Substitutions in a nanobody against a HicB-like antitoxin

The target was a HicB-like antitoxin domain-containing protein from Chloroflexota.

Target sequence: MNMFTFTGILIREDQGYSSLCPELDIASVGKTPQEAKAMLLEAAALHLEGAIEDGLPYLRPVPVEADPRITEPDKVTEVFRFKVDVAVHAYA

Starting nanobody, numbered sequentially along the chain: QVQLVESGGGLVQAGGSLRLSCAASGFTSGIKAMGWYRQAPGKEREFVAAILGFSDRTYYADSVKGRFTISRDNAKNTVYLQMNSLKPEDTAVYYCAVARGGVSFYVGGVDYWGQGTQVTVSS

Folding the sequences together gives this model.
């Protein structure tokens, strides 16, 4: 079992919320906080599966100048932790 | 029913510019991200740029930062890629992409692809 733990950042937008995982440099959006979080988790799972399947690095940490916790803290409404379970299979 | 229509590709000399467009139609649920990927001959398809569905947040591959700009027409499901200071290594087929889950730097996160438009940069 491969459990990955990452950071989610929820950001208020005019039409809803955006979500960012700073360790993976992935992002999504939703009209509610719950949707934005759910979409981020889905994006993270797809990202990890794709990177691992292709033997590519999956970590892409955002630099400080692109981190909303630094650049626009007034828009950050939540910082949370989430886990992704990725099944790994060997193939010939 | 679902369609992604690219336009704007062509031949240009190094240092030149092109603007790509992609119009998305036939989607019944919200689009979370739209973007561009490219594939050069003999290489794997790679991420170029993306924009979130209703945010001004944009994402770029390191190789194009400062040269390419992605934008969105708020009245339409249309995105643009302004490509400036083009180099021969930018030569590729450029694909419009829609992801209903969010931005990903790998092709596995893309739900729908366009047909592609050729960009050729001569030296």
């Amino acid at each position: 079992m491969n459990m990955f733990t990452f950071t989610g950042i929820l950001i208020r937008e005019d039409q809803g919320y955006s979500s960012l995982c700073p360790e993976l440099d992935i992002a999504s959006v939703g009209k509610t906080p719950q949707e934005a979080k759910a979409m981020l988790l889905e994006a993270a799972a797809l990202h990890l599966e794709g990177a691992i399947e292709d033997g590519l690095p999956y970590l892409r940490p955002v630099p400080v100048e692109a981190d909303p916790r630094i650049t626009e803290p007034d828009k950050v409404t939540e910082v949370f932790r989430f886990k992704v379970d990725v099944a790994v299979h060997a193939y010939a | 029913q679902v369609q992604l229509v690219e336009s704007g590709g062509g031949l240009v000399q190094a240092g030149g510019s092109l603007r790509l467009s992609c119009a998305a139609s036939g989607f019944t649920s919200g689009i979370k991200a739209m973007g561009w990927y490219r594939q050069a001959p003999g290489k794997e398809r790679e991420f170029v740029a993306a924009i979130l569905g209703f945010s001004d947040r944009t994402y770029y591959a390191d190789s194009v930062k400062g040269r390419f700009t992605i934008s969105r027409d708020n009245a339409k499901n249309t995105v643009y890629l302004q490509m400036n200071s083009l180099k021969p290594e930018d030569t590729a087929v450029y694909y419009c992409a829609v992801a209903r889950g969010g931005v990903s730097f790998y092709v596995g996160g893309v739900d729908y692809w366009g047909q592609g438009t050729q960009v050729t940069v001569s030296s």

Every structure and binding outcome described here was computed, and none was measured.

1. The first variant combined S29->F in CDR1 with F105->R in CDR3. Binder S29 had no steady contact, while F105 lay against target D25 and R60. This binder was predicted to grip the target less well than the starting design, which remained the baseline. The model could not place it reliably, and the loss could not be assigned to either substitution.

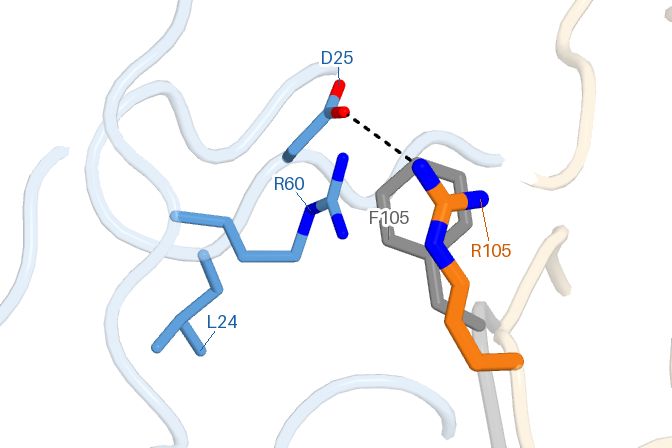
F105->R beside target L24, D25 and R60, with the old side chain in gray, the new one in orange and target residues in blue. The close-ups each come from a single predicted structure, whose polar contacts are dashed; the description keeps to bonds found in a majority of the models.

2. L52->H altered a CDR2 leucine that rested on the target strand at A27, S28 and V29. Under this substitution, predicted binding was worse, and the baseline stood. No dependable pose emerged. A polar imidazole may have been a poor match for the largely nonpolar patch that leucine had covered.

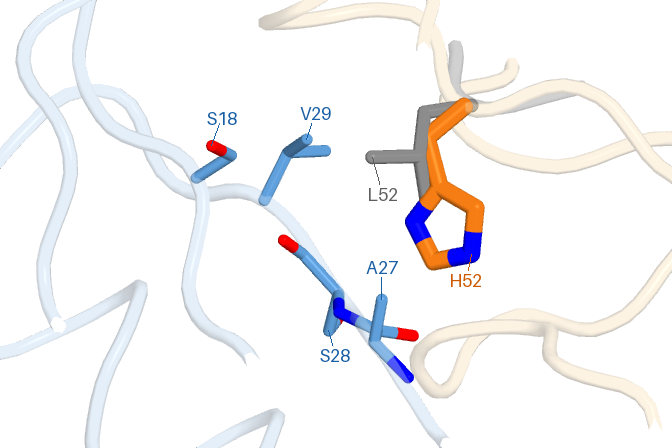
L52->H overlaid on the baseline pose, with target S18, A27, S28 and V29.

3. F54->S and R57->K were made together in CDR2. Binder F54 had covered target Q15, G16, V29 and G30. R57 had formed salt bridges with target E13 and E72, hydrogen-bonded to S18 and touched I11. When the pair was introduced, the modelled complex was far weaker, and both were dropped. The pose was uncertain. Serine removed an aromatic surface, and lysine kept the charge without arginine's capacity to bond in several directions; either could have mattered.

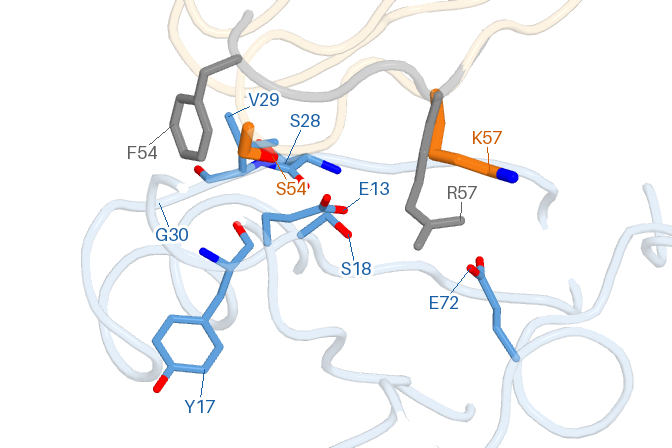
F54->S and R57->K overlaid on the baseline pose, near target E13, S18, V29, G30 and E72.

4. This variant paired K32->Y in CDR1 with G101->A in CDR3. Binder K32 had lain along target V29 and M39 and formed a salt bridge with E35, while G101 made a backbone hydrogen bond to target S28. With these substitutions, predicted binding held about steady, and the baseline was retained. Y32 only grazed target V29, whereas A101 reached the helix residues E42 and A43. A gain at one site may have offset a loss at the other.

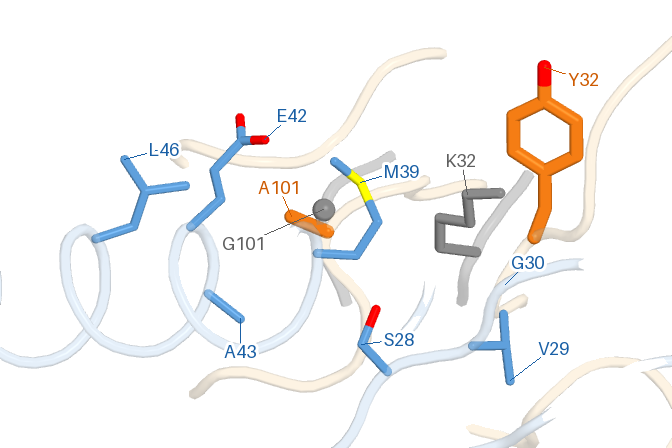
K32->Y and G101->A with target S28, V29, M39, E42 and A43.

5. F54->N changed only the CDR2 ring that covered target Q15, G16, V29 and G30. The predicted outcome for binding was a decline, so phenylalanine stayed. The variant had no reliable placement. Together with variant 3, this suggested that a small polar side chain could not replace a broad ring lying over the target's glycines and valine.

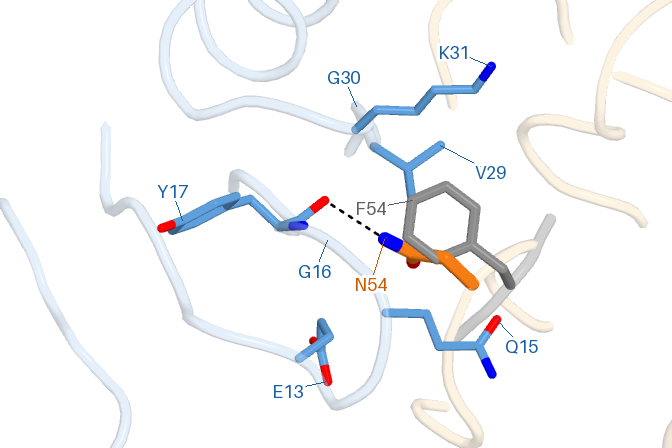
F54->N among target Q15, G16, V29 and G30.

6. G102->S added a side chain to a CDR3 position that had only brushed target A27, S28 and A43. Given this substitution, the binder was expected to bind worse, and it was not kept. Its position on the target was unresolved. There may have been little room between the target's strand and helix, or the loop may have needed backbone angles that favor glycine.

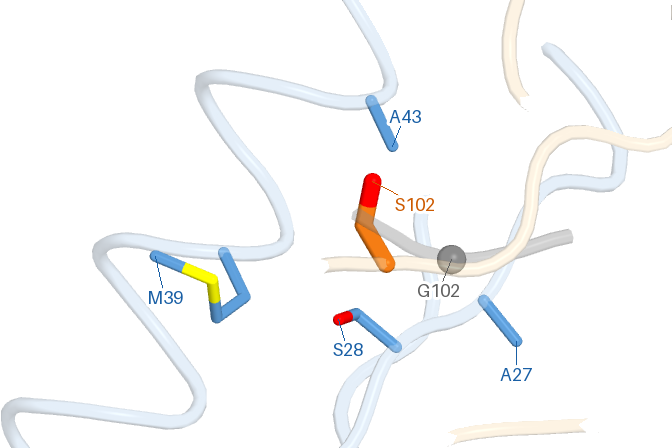
G102->S near target A27, S28, M39 and A43.

7. L52->M placed another hydrophobic residue at the CDR2 position facing target A27, S28 and V29. This binder had a poorer predicted grip, and leucine was retained. The model settled on no trustworthy arrangement. Since both histidine and methionine fell short, the site probably depended on leucine's compact, branched shape as well as its nonpolar character.

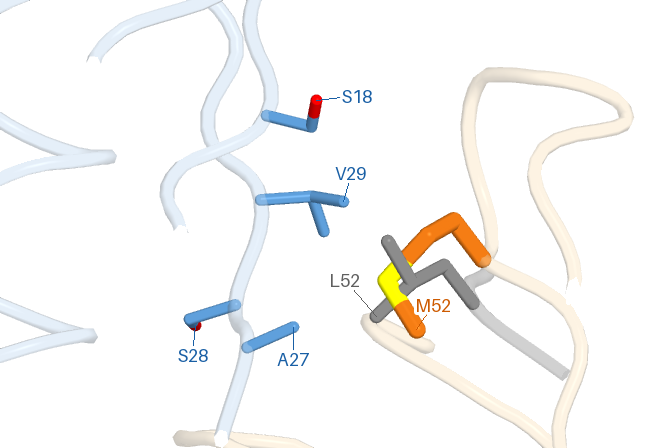
L52->M against target S18, A27, S28 and V29.

8. G102->F and Y106->L were combined in CDR3. Binder G102 had skimmed target A27, S28 and A43. Y106 had nestled against target H47, A51 and L56 and hydrogen-bonded to the backbone of P57. Under these substitutions, computed binding was worse, and the baseline was unchanged. The pose was again doubtful. Because even serine had been unfavorable at 102, phenylalanine there could have explained the loss, leaving the effect of L106 unknown.

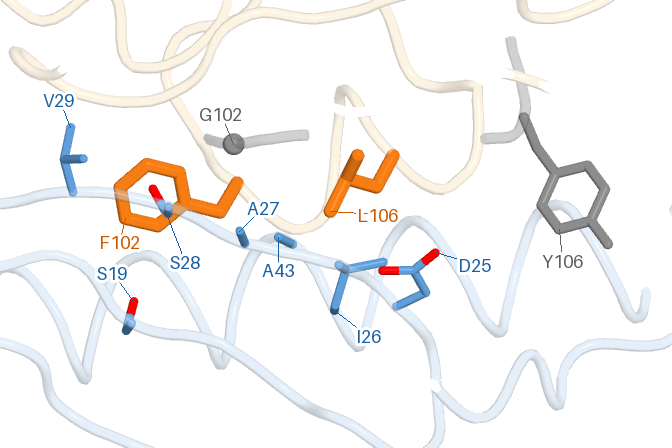
G102->F and Y106->L overlaid on the baseline pose, with target I26, A27, S28 and A43.

9. S55->T added a methyl group to a CDR2 serine that touched and hydrogen-bonded to target E13. When it was introduced, the predicted complex was tighter, and this variant became the baseline. T55 still leaned on target E13 but no longer made the hydrogen bond. That bond was apparently dispensable, and a fuller, beta-branched side chain may have fitted the site better.

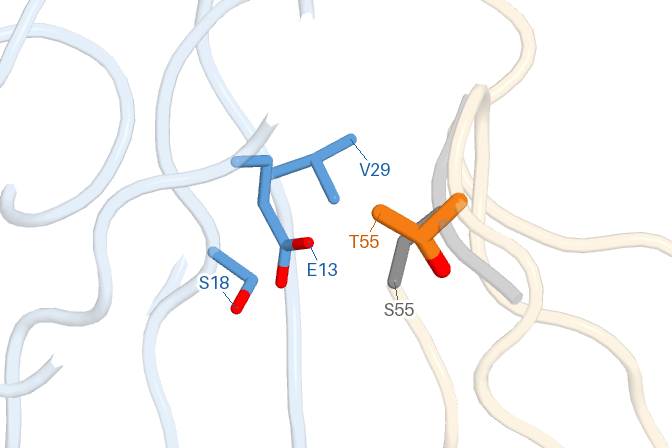
S55->T beside target E13, S18 and V29.

10. S104->L and Y106->L were made in CDR3. Binder S104 had hydrogen-bonded to target H47, while Y106 contacted H47, A51, L56 and P57 and bonded to the P57 backbone. With both substitutions, predicted binding weakened sharply, and neither was carried forward. No credible pose was obtained. Replacing the small hydroxyl-bearing residue at 104 could have removed a bond and crowded target H47, although the two changes were not separated.

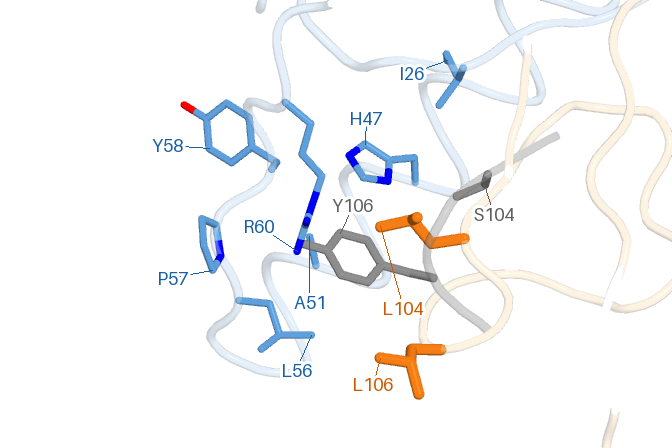
S104->L and Y106->L near target H47, A51, L56 and P57.

11. Two binder glycines were replaced, by G53->Q in CDR2 and G102->N in CDR3. G53 had made slight contact with target V29, and G102 with A27 and S28. The computed outcome was a steep decline in binding, so the baseline stood. The model could not locate the binder with confidence. The result fitted the earlier signs that position 102 tolerated side chains poorly, though the long glutamine at 53 may also have contributed.

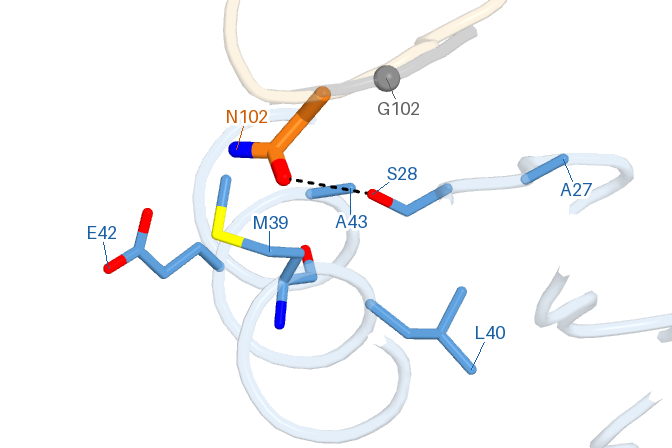
G102->N near target A27, S28, M39 and A43.

12. L52->T, F54->I and T55->N reworked CDR2. Binder L52 had rested on target A27, S28 and V29, F54 on Q15, G16, V29 and G30, and T55 on E13. Given all three, the binder was expected to bind far worse, and the set was discarded. Its placement was unreliable. Shrinking the side chains at 52 and 54 probably eroded the nonpolar cover over target V29, but no single substitution could be blamed.

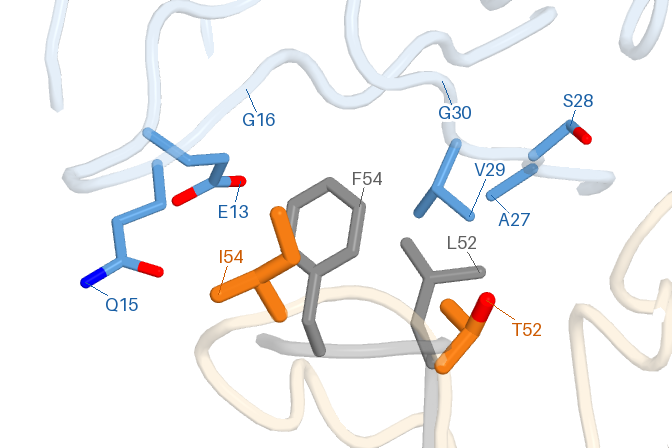
L52->T and F54->I with target Q15, G16, A27, S28, V29 and G30.

13. F105->R returned, now with G108->S, also in CDR3. Binder F105 had lain against target D25 and R60, and G108 had no lasting contact. This binder was predicted to grip the target better and became the baseline. R105 formed a salt bridge with target D25 while staying against the like-charged R60, and S108 hydrogen-bonded to the backbone of target L46. Elsewhere, binder R57 lost contact with target I11. Either new bond could have helped. Arginine was evidently acceptable at 105 here, which cast suspicion on S29->F in variant 1.

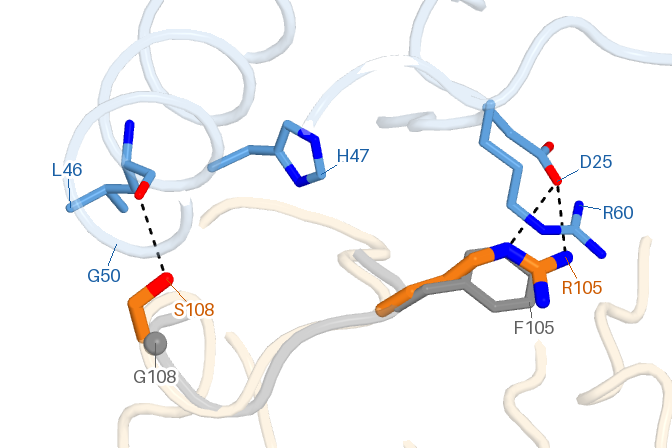
F105->R and G108->S with target D25, L46, H47, G50 and R60.

14. G53->S in CDR2 was paired with Y106->L in CDR3. Binder G53 had grazed target V29, and Y106 had contacted H47, A51, L56 and P57, with a hydrogen bond to the P57 backbone. Under these substitutions, predicted binding was better, and both entered the baseline. S53 still only grazed target V29. L106 kept target H47 and A51 but gave up L56 and P57, and binder F54 lost contact with target E13 and G16. The contacts did not explain the gain. The result did suggest that the losses in variants 8 and 10 owed more to the changes at 102 and 104 than to L106.

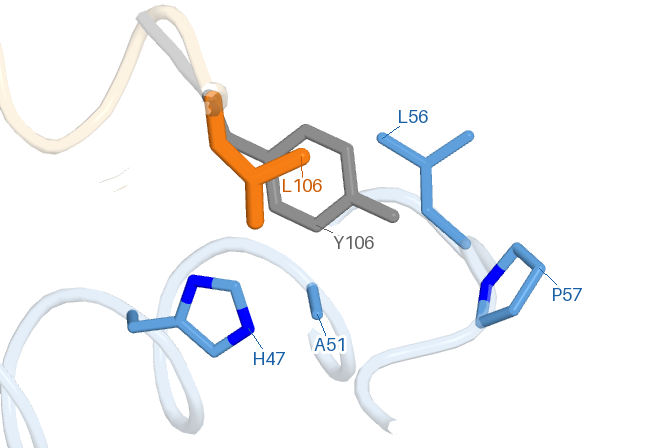
Y106->L with target H47, A51, L56 and P57.

15. A99->Y, V103->I and S108->H were made in CDR3. Binder A99 had no steady contact, V103 shared a backbone hydrogen bond with target A27, and S108 by then only brushed target L46, H47 and G50. When the three were introduced, the modelled complex was tighter, giving a new baseline. Y99 made no steady contact either, and I103 preserved the backbone bond. H108 settled against target G50 and hydrogen-bonded to D54. Its longer reach along the helix was a plausible source of the gain, though it was not tested alone.

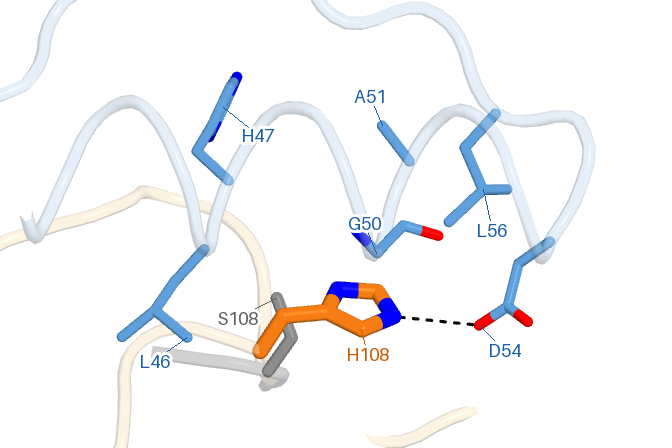
S108->H beside target L46, H47, G50 and D54.

16. K32->H in CDR1 was combined with the CDR3 reversion I103->V. Binder K32 had touched target V29 and M39 and formed a salt bridge with E35, while I103 bonded through its backbone to target A27. With these substitutions, predicted binding stayed about level, and the baseline was kept. H32 retained both nonpolar contacts and reached target E35 with a hydrogen bond instead. V103 kept the backbone bond, and binder R100 gained contact with target L46. Both replacements seemed able to do much the same job as their predecessors.

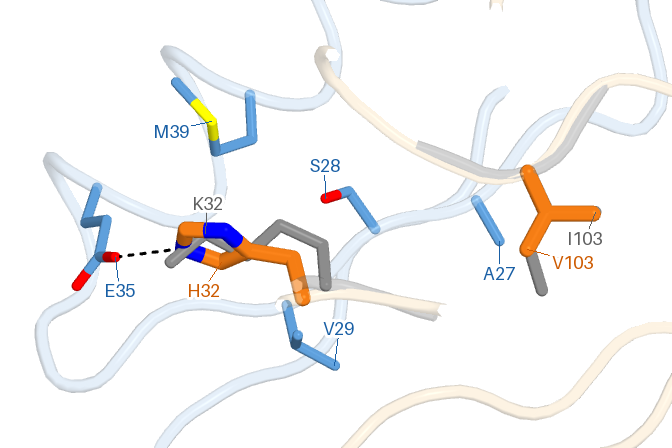
K32->H and I103->V with target A27, V29, E35 and M39.

17. T55->I in CDR2 was paired with G101->H in CDR3. Binder T55 had leaned on target E13, and G101 had offered a backbone hydrogen bond to target S28. The predicted outcome for binding was an improvement, and both were kept. I55 touched target V29 as well as E13. H101 preserved the backbone bond and spread across target M39, E42, A43 and L46, while binder L52 lost contact with target A27. Both new side chains probably filled unused space, and their shares of the gain remained unresolved.

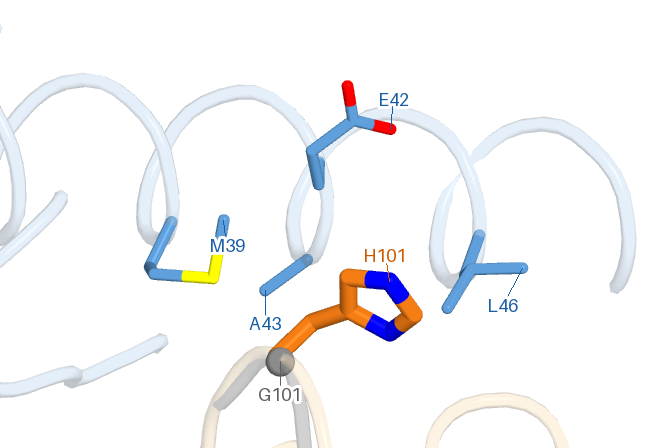
G101->H against target M39, E42, A43 and L46.

Variant 17 was the best design overall, with a confidently modelled interface and far better predicted binding than the start. It carried G53->S, S55->I, A99->Y, G101->H, V103->I, F105->R, Y106->L and G108->H.

Final nanobody: QVQLVESGGGLVQAGGSLRLSCAASGFTSGIKAMGWYRQAPGKEREFVAAILSFIDRTYYADSVKGRFTISRDNAKNTVYLQMNSLKPEDTAVYYCAVYRHGISRLVHGVDYWGQGTQVTVSS

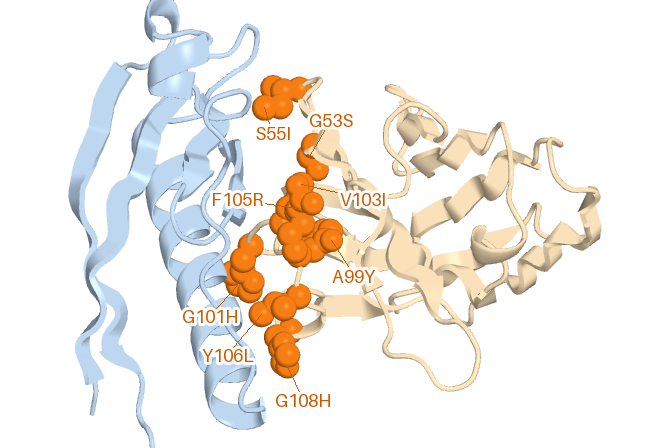
The final complex, with the target in pale blue, the binder in pale orange and side chains differing from the start as orange spheres.

The predictions favored a binder that engaged both the target strand from D25 to G30 and the neighboring helix. On the strand, CDR2 supplied nonpolar cover around target V29 through leucine at 52, an aromatic ring at 54 and a beta-branched residue at 55. Binder R57 linked target E13, E72 and S18, while the CDR3 backbone at 101 and 103 bonded to target S28 and A27. Arginine at 105 paired with target D25 despite the nearby R60.

Along the helix, the favored designs placed histidine at 101 over target M39 to L46, serine at 104 to bond with H47, leucine at 106 against H47 and A51, and histidine at 108 to reach D54. Several of these arrived with other substitutions, so their individual value remained uncertain. Binder position 32 appeared more permissive, with either lysine or histidine able to engage target E35.

The predictions argued most directly against replacing binder L52, putting a small polar residue at 54, or adding a side chain to G102. Changes at R57 and S104 were also suspect, although these were tried only in combination.